Q: A tyrosine on one of the target's helices meets a cluster of binder phenylalanines. Which proteins are these?

A: The target is an ACT domain-containing protein from Thermodesulfobacteriota, and the design is a 94-residue minibinder. Every structure and effect here is a prediction, with no binding measurements behind it.

Q: I have the target as: MDNRFIMTAFGKDRPGITADVTKLLYENGCNLEETTMTLLADEFTVILLFSCKDEHIDDQLLMECRRLERDKGISAFVRPLAKKREPKKSGFTELVLHV

And the starting binder as: SAKNFFRVLLKASTRILGELRRLLDKDDPEEVRLFKQTEAIADREAGTLQKMMDAKDENSAQFKKDANTFFNLLLEFATTAAAFMKAYEAALNQ

Modelled complex:
Amino acid sequence: MDNRFIMTAFGKDRPGITADVTKLLYENGCNLEETTMTLLADEFTVILLFSCKDEHIDDQLLMECRRLERDKGISAFVRPLAKKREPKKSGFTELVLHV
Amino acid sequence: SAKNFFRVLLKASTRILGELRRLLDKDDPEEVRLFKQTEAIADREAGTLQKMMDAKDENSAQFKKDANTFFNLLLEFATTAAAFMKAYEAALNQ
């Protein structure tokens, strides 16, 4: 099972923020689970749920977030998530759908 | 997988395009122009994804070239979507 993370990234007048951040994740061998982008006023915000296989990726991600701030003016914050818990097969969703 | 990575990105672009369509004033020529540009870029994202979905080797030079094309289209999409929002906000302030 891969280690899971959430990243929140934003920047003023930075319409390329999603491309920059997701390219960084792709080049580091991570997989996206979900992403959301918000375009309000001149503020771009992206939230990414993703996973990576490298056991030491935590330190690499921290370094890359620092590079994004230094080089591109993108504020990026990453934290680990607990491993995704599978819904119980007792079927909360299936009971709702079939009842 | 690398194919799923780009599928998630296309889904995000498609969701944004749907929001722009909801805001679009069909009688505003600048909003219509920018919306059509944004839509065309999303269509090119989808076409690039289709080529990547048909690929047998995600490590090939062609797949990597298509991935880079997709990231460039994503930048274009975001840039044009932002221009739409500026036109939309300007119209609200009239």

How do they meet?

A: The binder's helix 1 lies across that tyrosine, Y26, and the target strand from N31 to M37. Its helix 3 follows the target helix toward the loop holding P15. Each variant edits the binder and is compared with the incumbent, the best design so far.

Q: What does A12E do in helix 1?

A: Predicted binding is weaker, so the starting design stays. Alanine only grazes target T35, whereas glutamate lies against T35 and T36 and hydrogen-bonds to the M37 backbone, as binder R15 now does too. These added contacts do not explain the decline.

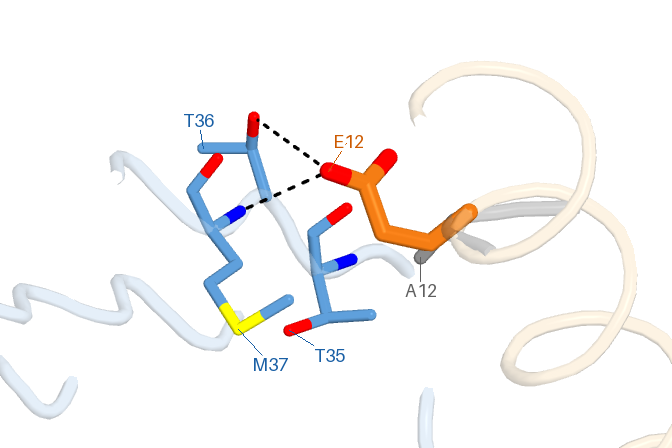
A12E beside target T35, T36 and M37, with the old side chain gray, the new one orange and target residues blue. The close-ups each come from a single predicted structure, whose polar contacts are dashed; the text counts only contacts that most of the models share.

Q: What about N72D, A78E and A81L in helix 3?

A: Predicted affinity rises, and this becomes the incumbent. A78 touched only target P15; E78 also hydrogen-bonds to the backbone from G16 to A19 and to T18. A carboxylate plausibly suits this spot because a helix begins here, leaving backbone NH groups unpaired. L81 reaches target F44, where alanine merely brushed L39, and position 72 makes no lasting contact either way. No edit can be credited alone.

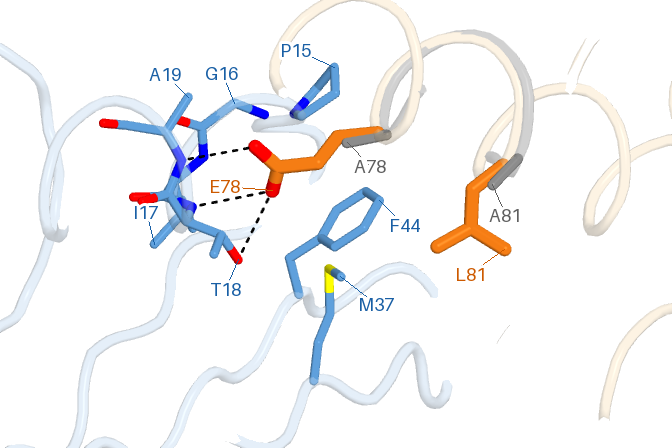
A78E and A81L with target P15 to A19, M37 and F44.

Q: And R15N, F71Y and E89D?

A: They are predicted to diminish binding sharply. Y71 gains hydrogen bonds to the backbone of target T22 and K23 but leaves Y26, as does binder A67. N15 loses arginine's light touch on target T36, and D89 no longer sits near the like-charged target D42. Uncovering Y26 may contribute.

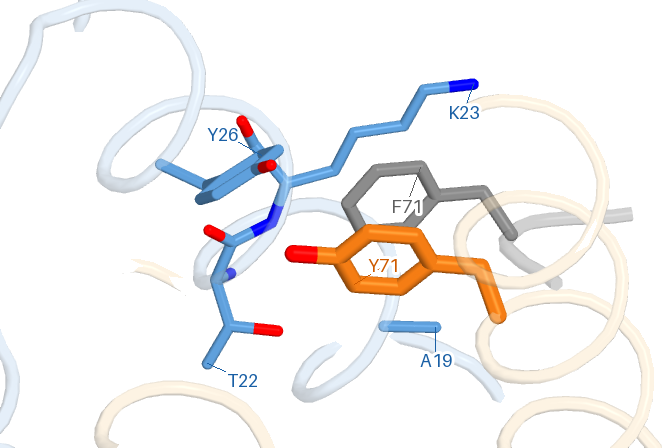
F71Y with target A19, T22, K23 and Y26.

Q: How do F6W, V8R and L74D fare?

A: Predicted binding is far weaker, with no reliable placement of the binder. In the incumbent, F6 meets target Y26, V8 lies along L32 to E34, and L74 covers T18 and A19. Charging two nonpolar contact residues could be costly, as could the bulkier tryptophan.

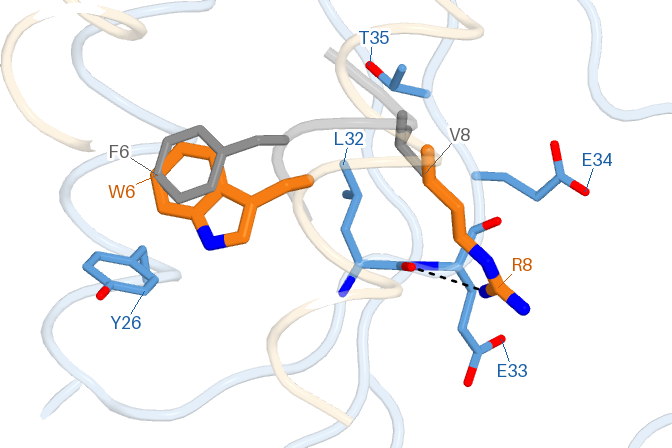
V8R and F6W with target Y26 and L32 to T35.

Q: What follows from S1N, L74S and L81M?

A: Predicted affinity falls. S74 gives up target T18 and scarcely reaches A19, while M81 keeps F44 and adds M37. Position 1 just skims target N31 in both designs. Lost nonpolar cover at 74 is a plausible cause, though it is not isolated.

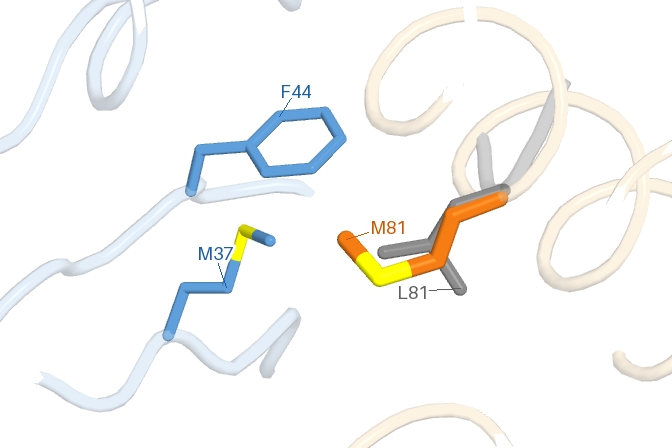
L81M with target M37 and F44.

Q: What of F5I, F6K and E89Q?

A: Predicted affinity falls steeply, and the binding mode becomes uncertain. F5 had nestled among target T22, L25, Y26 and C30 to L32, with F6 also against Y26. Removing both rings probably outweighs any relief from neutralizing E89 near target D42.

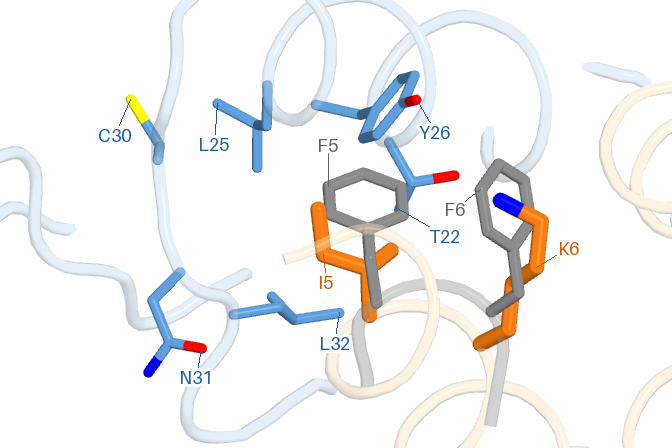
F5I and F6K with target T22, L25, Y26 and C30 to L32.

Q: And V8I, I16T and E78F?

A: These are predicted to diminish binding greatly, and no dependable complex emerges. Phenylalanine cannot make E78's hydrogen bonds to the start of the target helix. V8's fit along the target strand and I16's contact with M37 may suffer too.

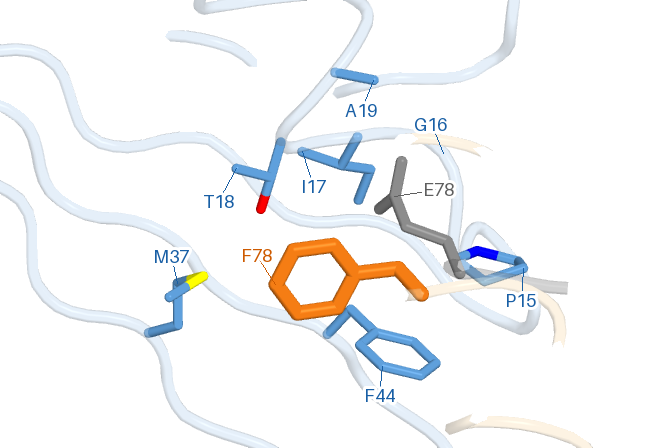
E78F with target P15 to A19, M37 and F44.

Q: How about F6S, L74M and E78D?

A: Predicted binding is much weaker, and the binder's position is unresolved. Aspartate keeps the charge but may be too short to reach the target backbone as E78 does. The ring against target Y26 also goes, and the side chain over T18 and A19 changes, so the cause is unclear.

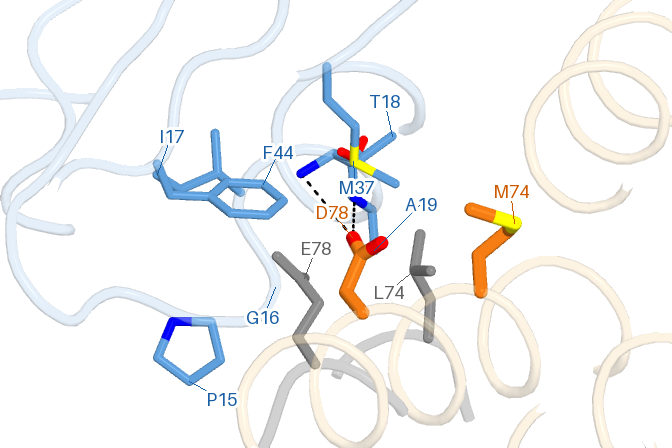
E78D and L74M with target P15 to A19, M37 and F44.

Q: What happens with F6G, E78A and L81Y?

A: Predicted affinity drops a long way, without a trustworthy docking. Glycine removes the ring beside target Y26 and may loosen helix 1, alanine cannot make E78's hydrogen bonds, and tyrosine adds bulk where L81 met target F44. Any of these could matter.

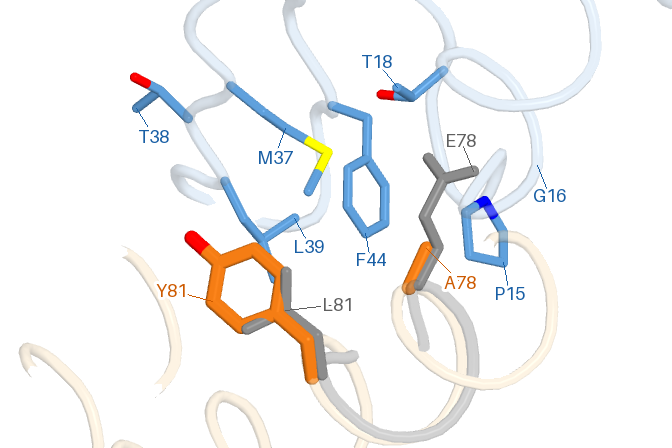
E78A and L81Y with target P15, G16, T18, M37 to L39 and F44.

Q: What does A12E do on the present incumbent?

A: It is predicted to boost binding greatly and is carried forward. Where alanine grazed target T35, E12 lies along T35 to M37 and hydrogen-bonds to T36 and the M37 backbone. Binder R15 bonds to that backbone too, and F77 gains M37, although A82 leaves target F44. The same edit was unfavorable before N72D, A78E and A81L, so perhaps the altered helix 3 seats the binder to suit it.

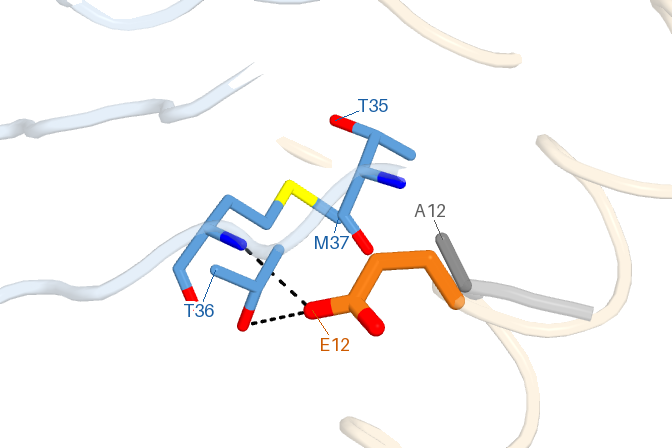
A12E with target T35, T36 and M37.

Q: What about F71Y, E78V and K86E?

A: Predicted binding is far weaker, with no convincing arrangement of the pair. Valine cannot reproduce E78's hydrogen bonds, Y71 adds a hydroxyl where F71 met target T22, K23 and Y26, and E86 puts an acid where lysine brushed target D13. Their shares cannot be separated.

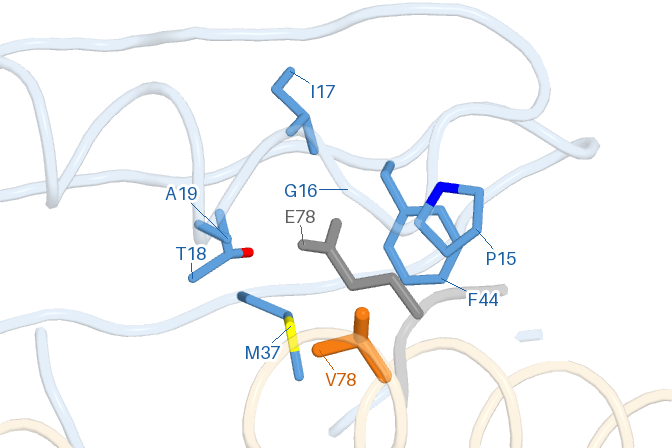
E78V with target P15 to A19, M37 and F44.

Q: And L9E alone?

A: Predicted affinity falls sharply. Glutamate touches target T22 and L32 just as leucine did, which suggests the cost is burying a charge in a largely nonpolar spot. Binder N4 gains a hydrogen bond to target N31, but E12 loses its close fit against M37, and E78 against P15.

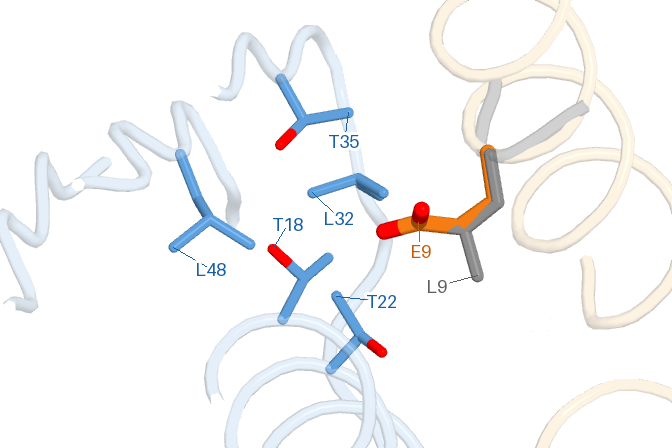
L9E with target T18, T22, L32, T35 and L48.

Q: What does E12R bring?

A: It is predicted to diminish binding markedly. Arginine still touches target T35 and T36 but hydrogen-bonds to T18 instead of T36 and the M37 backbone. Binder R15 loses its bonds to those same partners, and N4 its bond to the target's L32 backbone. A positive charge near R15 probably disrupts this network, and new contacts from binder L81 and A82 do not compensate.

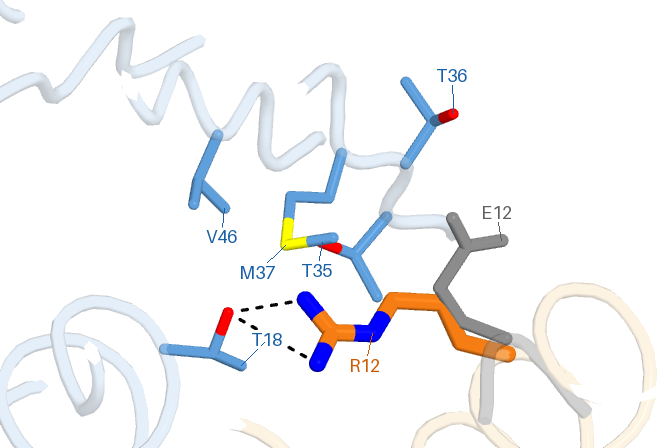
E12R with target T18, T35 to M37 and V46.

Q: And N68D?

A: Predicted binding is essentially unchanged, so the incumbent stays. Both side chains only brush target K23, so the opposite charges apparently form no useful salt bridge.

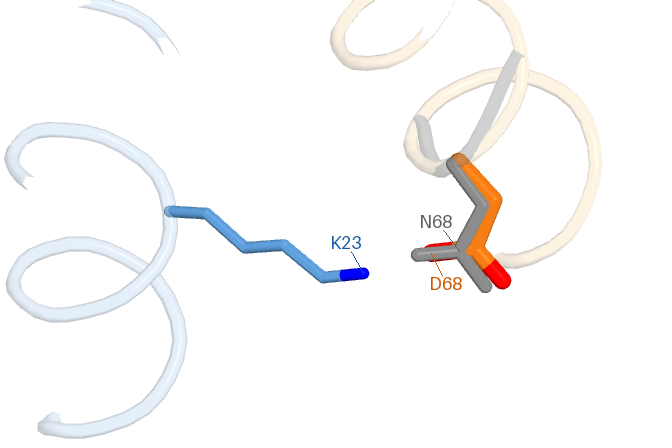
N68D beside target K23.

Q: How do A2F, S13A and A82F compare?

A: Predicted affinity holds about level, and the edits are not kept. Replacing alanines that scarcely reached the target, F2 meets Y26 and G29, and F82 meets D13, P15 and L39. However, A13 loses serine's faint touch on target M37, F77 leaves M37, and E78 loses a hydrogen bond to T18. Gains and losses may cancel.

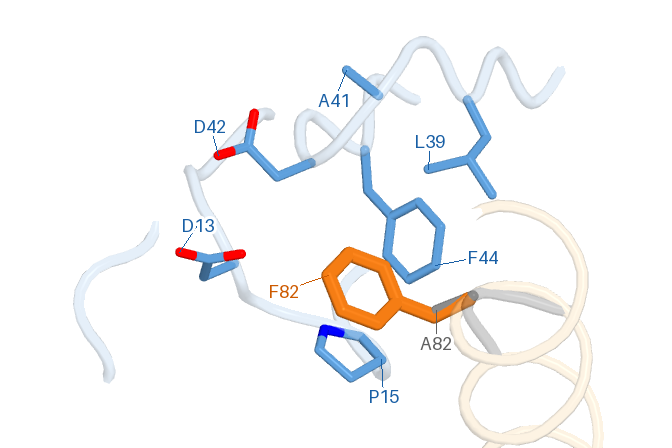
A82F with target D13, P15, L39, A41, D42 and F44.

Q: What of E12L, D25S and L81S?

A: Predicted binding is weaker. L12 still rests against target T35 and T36 but cannot hydrogen-bond, and binder R15 trades its bonds to T36 and M37 for one to the T35 backbone. S81 gives up target F44, which binder A82 picks up. Position 25, in a binder loop, stays clear of the target. The losses at either 12 or 81 could be responsible.

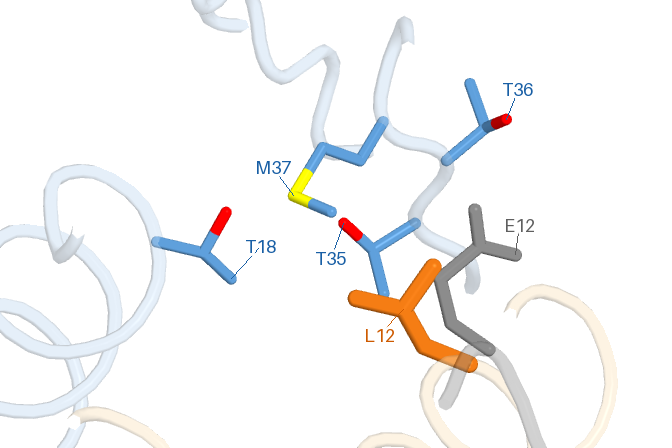
E12L with target T18, T35, T36 and M37.

Q: Which design is best overall?

A: The one carrying A12E, N72D, A78E and A81L. Its predicted binding is far stronger than the starting design's, and its interface is modelled with confidence.

Its sequence is: SAKNFFRVLLKESTRILGELRRLLDKDDPEEVRLFKQTEAIADREAGTLQKMMDAKDENSAQFKKDANTFFDLLLEFETTLAAFMKAYEAALNQ

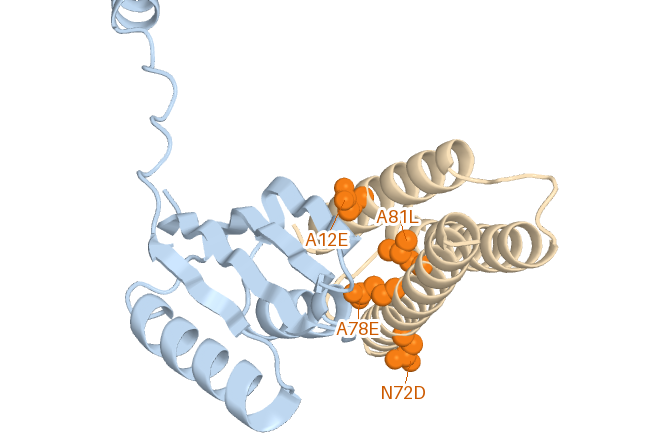
The final complex, with the target pale blue, the binder pale orange and side chains differing from the start as orange spheres.

Q: What does this target want from a binder?

A: The predictions favor a nonpolar core with precise polar anchors. Binder F5, F6 and F71 surround target Y26, L9 covers T22 and L32, V8 follows the strand, L74 covers T18 and A19, and L81 meets F44. Glutamate at 78 caps the start of the target helix. Glutamate at 12, alongside R15, bonds to target T36 and M37, though it helps only with the edited helix 3.

The clearest things to avoid are glutamate at 9 and arginine at 12, each unfavorable alone. Variants replacing F5, F6, F71, L74 or E78 also have weaker predicted binding, but always carry other edits. An acid at 68 and extra rings at 2 and 82 bring no clear predicted gain.